Changing a nanobody against a MIP18 family-like protein

The starting design is a 124-residue nanobody that sits on a largely helical surface of a MIP18 family-like domain-containing protein from Companilactobacillus. Nothing is measured in a lab: structures and outcomes alike are computed.

Target: MDDKIMIIKNHLSEVIDPDMELDIINLGLIYDIELNQDICNIKMTMPTRSCQFGESITQNVIKAVEKIDFVSKCNLEMVWTPVWTKERMSKIARMTLGV

Starting design: QVQLVESGGGLVQAGGSLKVSCAASGRTFSNLIMAWFRQAPGKEREFVSGIGRRGSAGYADSVKGRFTISRDNTKNTVSLQMDSLKPEDTAVYYCAAVDPVLRSFGSSDDDIYWGQGTQVTVSS

In silico complex, binder last:
Amino acid sequence: MDDKIMIIKNHLSEVIDPDMELDIINLGLIYDIELNQDICNIKMTMPTRSCQFGESITQNVIKAVEKIDFVSKCNLEMVWTPVWTKERMSKIARMTLGV
Amino acid sequence: QVQLVESGGGLVQAGGSLKVSCAASGRTFSNLIMAWFRQAPGKEREFVSGIGRRGSAGYADSVKGRFTISRDNTKNTVSLQMDSLKPEDTAVYYCAAVDPVLRSFGSSDDDIYWGQGTQVTVSS
Repeated sequence: MDDKIMIIKNHLSEVIDPDMELDIINLGLIYDIELNQDICNIKMTMPTRSCQFGESITQNVIKAVEKIDFVSKCNLEMVWTPVWTKERMSKIARMTLGV
Repeated sequence: QVQLVESGGGLVQAGGSLKVSCAASGRTFSNLIMAWFRQAPGKEREFVSGIGRRGSAGYADSVKGRFTISRDNTKNTVSLQMDSLKPEDTAVYYCAAVDPVLRSFGSSDDDIYWGQGTQVTVSS
């Protein structure tokens, strides 16, 4: 189970936020990953509700996860609690971006 | 896990140039955020430069315009070109990486992988 979650995270790390040019994992946008047999349920957020790349990022998440051979379906839930702040980013990502 | 090995350190005169490199092994390099830190005698380890997986780079104010970070995903290396070196740049330079697969959700905690360091000495 942990190995499958690591594989899912690795595929998710290929999804890049075009504004910040960092992967969504290092940005702290993924709140939860649950694998239920072959169904992957993901909870994620965006820095704001009106982020202009939100639709493309969510489509890229689904595509990245559904490429995985043990996943037949990715269900994506947008969540807004807890509110995202830059404190959720990796420390190296913050230093690189100057935030 | 991820192993980081620095090289290229040495002695150089002020105003000179030096390139340090870091080879990464053990994981897919292209997924890592890579960075250089340095530690001078009696000082805390400080951020020097970082580079995202697609090449977006950031620099500490003290090195902007003089240092250039780059990565080569085919050779699994990250490099720091250091120009216009000053004696205050003397430090052990450490390669660092964050692997997004190992990050805890909802936490600011990072598992940072560190290399052993390479000494850079700038004489006046």

Numbering is sequential along each chain, not by an antibody scheme. The binder's CDR3 stretches from target K9 and Y31 across I25 to S90 and K91, while CDR2 meets target S13 and I16. Binder I33, A35, F37 and F47 cover the target's patch around I92 and M95. All changes are in the binder, and each design is compared with the parent sequence, the best so far.

1. Problem: CDR2's S56 grazes target E21 and T96, and CDR3's F105 rests against target K9 and I30 through I33. Do S56Q and F105Y together tend to improve or spoil predicted binding? Solution: They seem to do neither, so the parent stays. Q56 and Y105 hydrogen-bond to the backbones of target E21 and I33 respectively, while binder I33 loses target I92. The extra bonds bring no evident advantage.

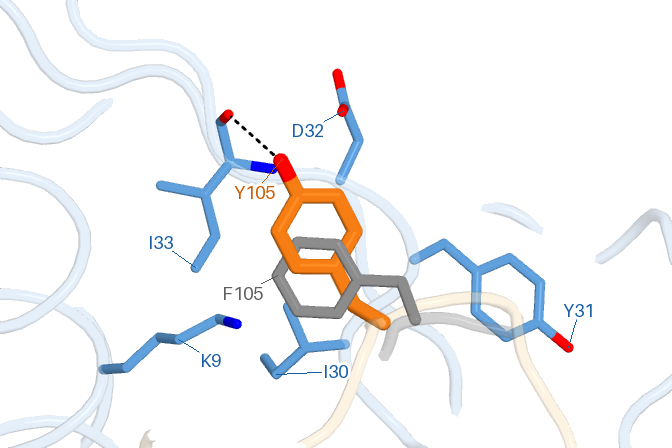
F105Y beside target K9 and I30 through I33, with the old side chain gray, the new one orange and target residues blue. Dashes in these pictures mark polar contacts in a single prediction; a bond that most other predictions lack is treated as absent in the text.

2. Problem: CDR2's G50 lightly brushes target T96. True or false: G50D would cost the binder some predicted binding. Solution: True, and the change is dropped. No reliable pose emerges, but a plausible reason is that aspartate brings bulk and charge into a tight, largely nonpolar space.

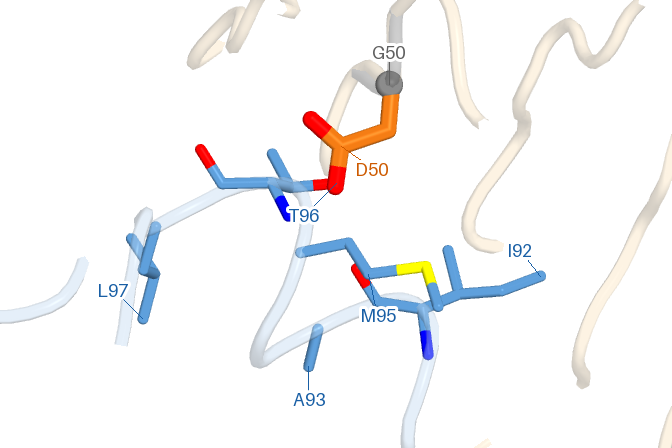
G50D overlaid on the parent's pose, near target I92, M95 and T96.

3. Problem: In CDR2, R54 lies against target I16 and G58 skims target T96. True or false: with R54S and G58K, the binder is predicted to bind less well than the parent sequence. Solution: True, so neither is kept. The model cannot place this binder with confidence. Lysine may crowd the target near T96, but the two effects cannot be separated here.

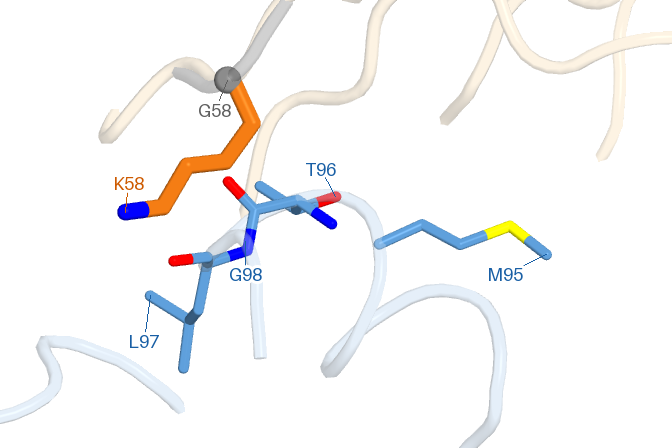
G58K overlaid on the parent's pose, near target M95 through G98.

4. Problem: F105 leans on target K9 and the stretch from I30 to I33. Does F105Y alone impair predicted binding? Solution: No, it is left intact, and the parent stays. Tyrosine keeps target K9, Y31 and D32, and binder S56 gains a hydrogen bond to target E21. Either aromatic ring appears to serve.

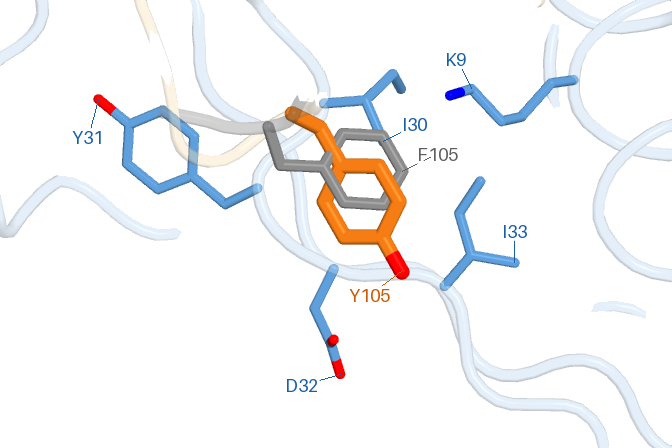
F105Y with target K9 and I30 through I33.

5. Problem: CDR3's P100 nestles against target S13 and I25. Describe the change in predicted affinity resulting from P100K. Solution: It falls, and proline stays. With no trustworthy pose to inspect, one can only infer that a long, charged side chain replaces a compact, loop-stiffening ring poorly.

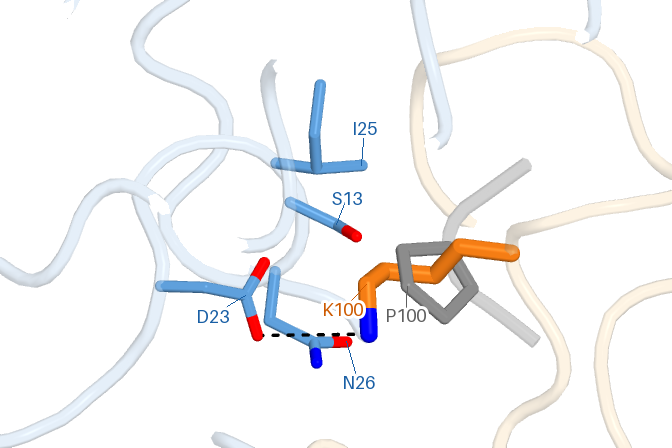
P100K overlaid on the parent's pose, near target S13, D23, I25 and N26.

6. Problem: CDR3's R103 hydrogen-bonds to the backbones of target I25 and R88, touches target N26 and S90, and bonds through its own backbone to target K9. Does R103L tend to improve or spoil predicted binding? Solution: It tends to improve it, and this design becomes the parent. Leucine keeps the backbone bond to K9 and fits against I25, N26 and S90. Nonpolar contact probably suits this site better than a partly buried charge, even one that forms hydrogen bonds.

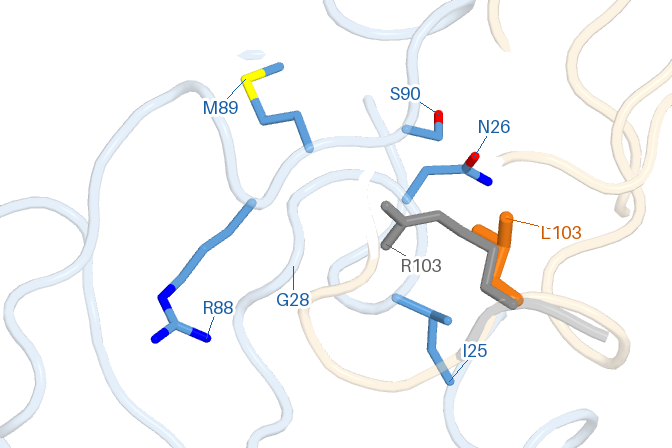
R103L among target I25, N26, R88 and S90.

7. Problem: CDR2's R53 hydrogen-bonds to the backbone of target S13, and CDR3's V98 touches target I92. True or false: R53K with V98T would cost some predicted binding. Solution: False; the predicted gain is large, and both are carried forward. K53 bonds to both the backbone and side chain of S13, while T98 only skims target N26, S90 and I92. Binder I112 gains target K91, and binder F37 loses I92. This design alone cannot apportion the credit.

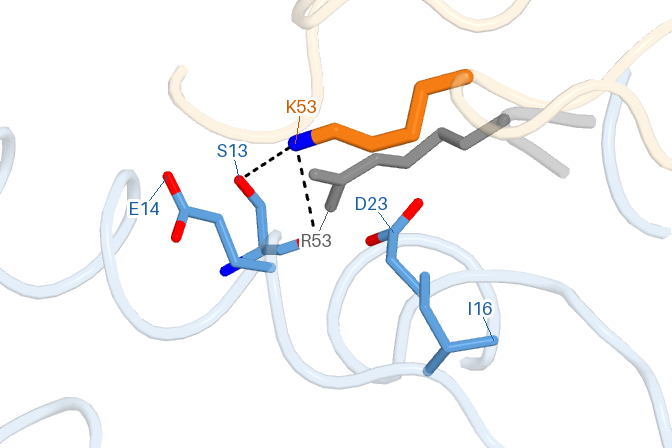
R53K near target S13, E14, I16 and D23.

8. Problem: R54 now hydrogen-bonds to the backbone of target E14 and rests on target I16. True or false: with R54I, predicted binding no longer matches the parent's. Solution: False; it is about as good, and the parent stays. Isoleucine loses the bond but contacts I16 and target E21, suggesting that a charge is optional here.

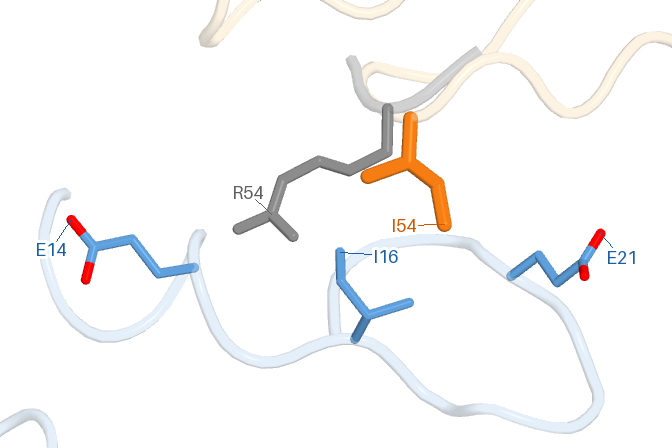
R54I beside target E14, I16 and E21.

9. Problem: K53 hydrogen-bonds to the backbone and side chain of target S13. Does K53R, with T98 retained, impair predicted binding? Solution: Yes, so lysine stays. Arginine keeps those bonds and adds contact with target E14 and I16, so the contacts do not explain the loss. The reversal does suggest that lysine contributed to the gain in design 7.

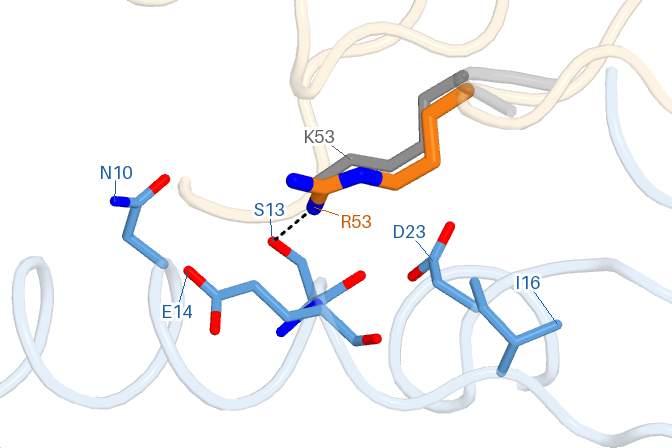
K53R with target N10, S13, E14 and I16.

10. Problem: CDR3's I112 lies against target K91 and I92. Describe the change in predicted affinity resulting from I112D. Solution: It falls, and the change is discarded. Aspartate touches only I92 and forms no salt bridge with K91, while binder D110 loses its contact with target S90 and its bond to K91's backbone. This site seems to favor nonpolar contact over an opposite charge.

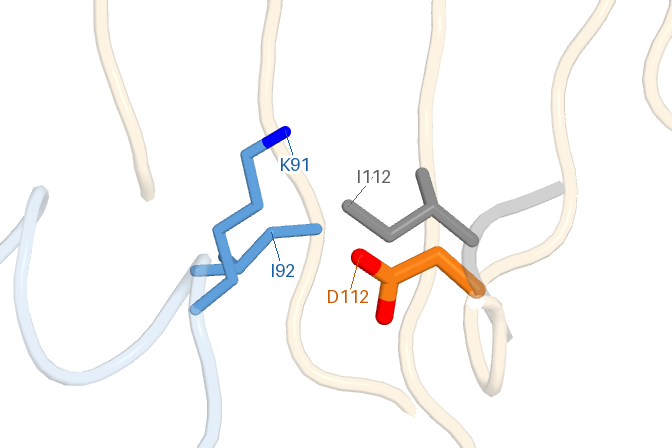
I112D next to target K91 and I92.

11. Problem: F105 sits against target K9, I30, Y31 and I33. Does F105R tend to improve or spoil predicted binding? Solution: It tends to spoil it, so phenylalanine remains. Arginine forms a salt bridge with target D32 and bonds to Y31's backbone, but abandons K9, I30 and I33. These polar gains apparently cannot replace a ring's broad contact.

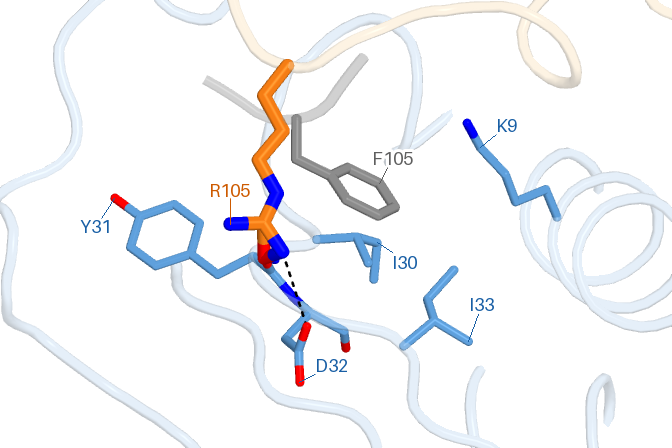
F105R beside target K9 and I30 through I33.

12. Problem: G58 makes only glancing contact with target T96. True or false: G58N would cost some predicted binding. Solution: True, and the predicted loss is large, so glycine stays. Asparagine still only grazes T96, but binder I33 loses target L22, I92 and A93 as contacts form elsewhere. A side chain here probably shifts the whole binder, which could also explain design 3.

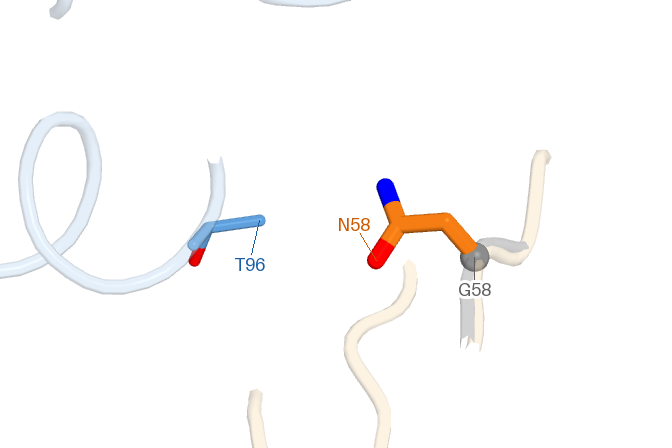
G58N near target T96, with the parent overlaid on the new pose.

13. Problem: G50 brushes target T96, while R54 touches target I16 and bonds to the backbone of target E14. True or false: with G50Y and R54N, predicted binding no longer matches the parent's. Solution: True; it is far weaker, and neither is kept. Y50 reaches target L22, T96 and the backbone of E21, while N54 merely skims E14. Binder I33 loses target L22 and I92, and binder N31 loses target N10. The interface seems displaced, though either change could be responsible.

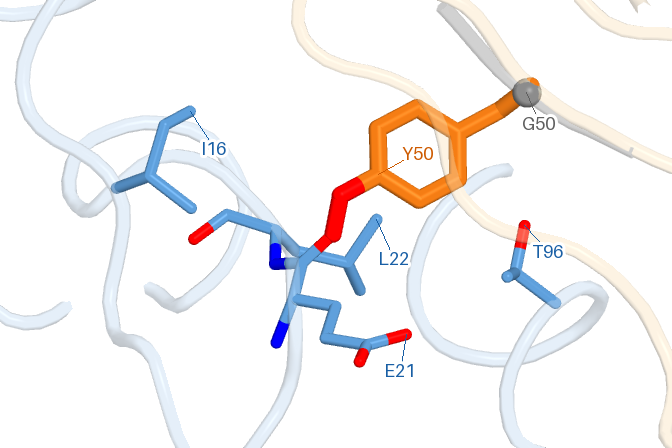
G50Y near target I16, E21, L22 and T96, with the parent overlaid on the new pose.

14. Problem: In CDR3, P100 touches target S13 and I25, while D109 has no consistent partner. Do P100R and D109K impair predicted binding? Solution: Yes, and both are dropped. R100 bonds to the backbones of target I25, N26, R88 and M89, while K109 finds no steady contact. Binder N31, K53 and V101 lose contacts with target N10, S13 and M6 respectively. Loop rearrangement without proline would fit design 5 too, but D109K may contribute.

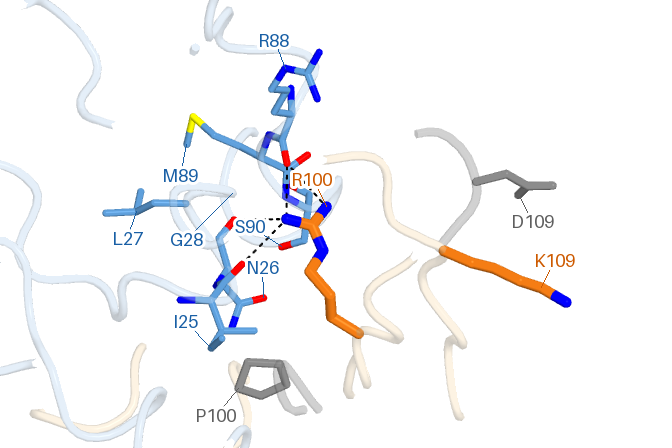
P100R and D109K, with target I25 through G28 and R88 through S90, and the parent overlaid on the new pose.

15. Problem: S56 now touches and hydrogen-bonds to target E21. Describe the change in predicted affinity resulting from S56K. Solution: It rises, and this design becomes the parent. Lysine forms a salt bridge with E21 and lies along it and target L22. Reach combined with positive charge is the likely benefit, since neutral glutamine brought no gain in design 1.

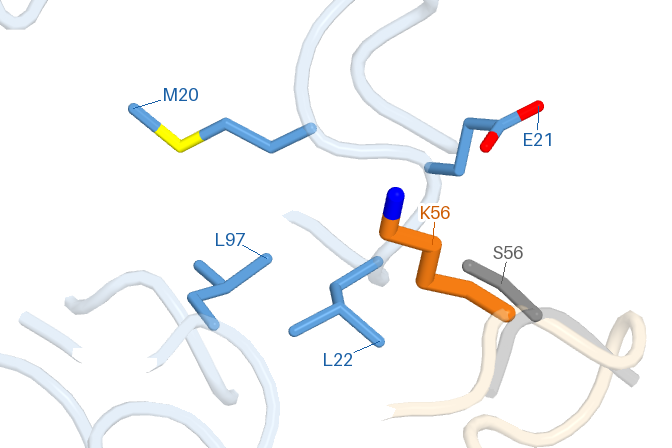
S56K near target M20, E21, L22 and L97.

16. Problem: G50 still just brushes target T96. Does G50Y alone tend to improve or spoil predicted binding? Solution: It spoils it severely, so the parent stays. Tyrosine presses against T96, and although contacts form elsewhere, binder I33 and A35 both lose target I92. Together with designs 2 and 13, this suggests there is little room for a side chain.

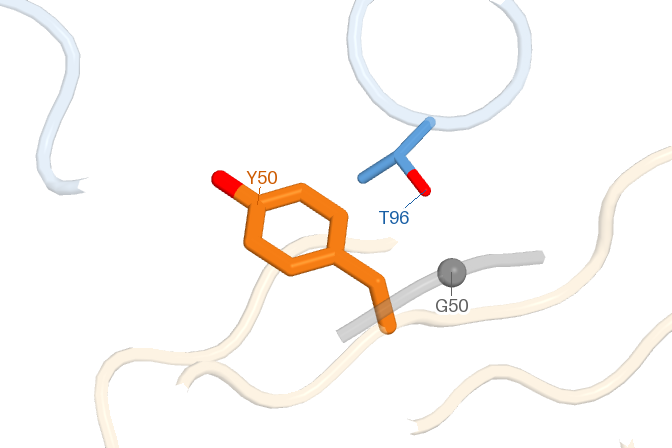
G50Y near target T96, shown in close-up.

The best design overall is design 15, carrying R53K, S56K, V98T and R103L. Its interface is confidently modelled, and it is predicted to bind far better than the start.

Final design: QVQLVESGGGLVQAGGSLKVSCAASGRTFSNLIMAWFRQAPGKEREFVSGIGKRGKAGYADSVKGRFTISRDNTKNTVSLQMDSLKPEDTAVYYCAATDPVLLSFGSSDDDIYWGQGTQVTVSS

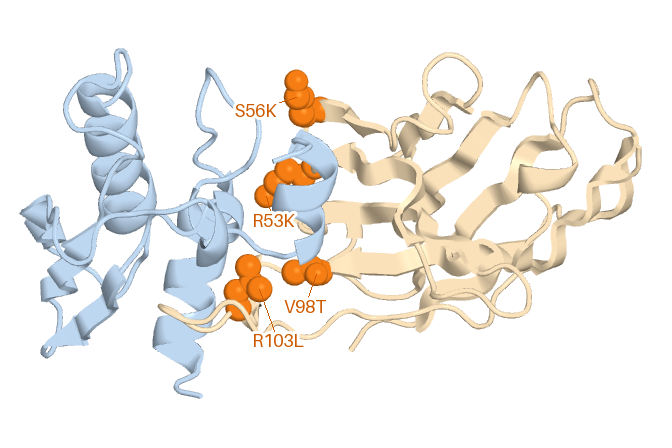
The final complex, with the target pale blue, the binder pale orange and the changed side chains as orange spheres.

For this target, the predictions favor a close nonpolar fit flanked by well-placed lysines. Binder I33, A35, F37, F47 and I112 cover the patch around target I92 and M95. CDR3 does best with proline at 100, leucine at 103 against target I25, and an aromatic ring at 105 by target Y31. In CDR2, lysine is favored at 53 for target S13 and E14, and at 56 for target E21, while 54 accepts arginine or isoleucine. T98 is retained, but its own contribution is unknown.

The predictions argue against replacing the binder's glycines at 50 and 58, which face target T96, and against the charged residues tried at 100, 103, 105 and 112. An added hydrogen bond or salt bridge seems a poor trade when it costs the surrounding fit.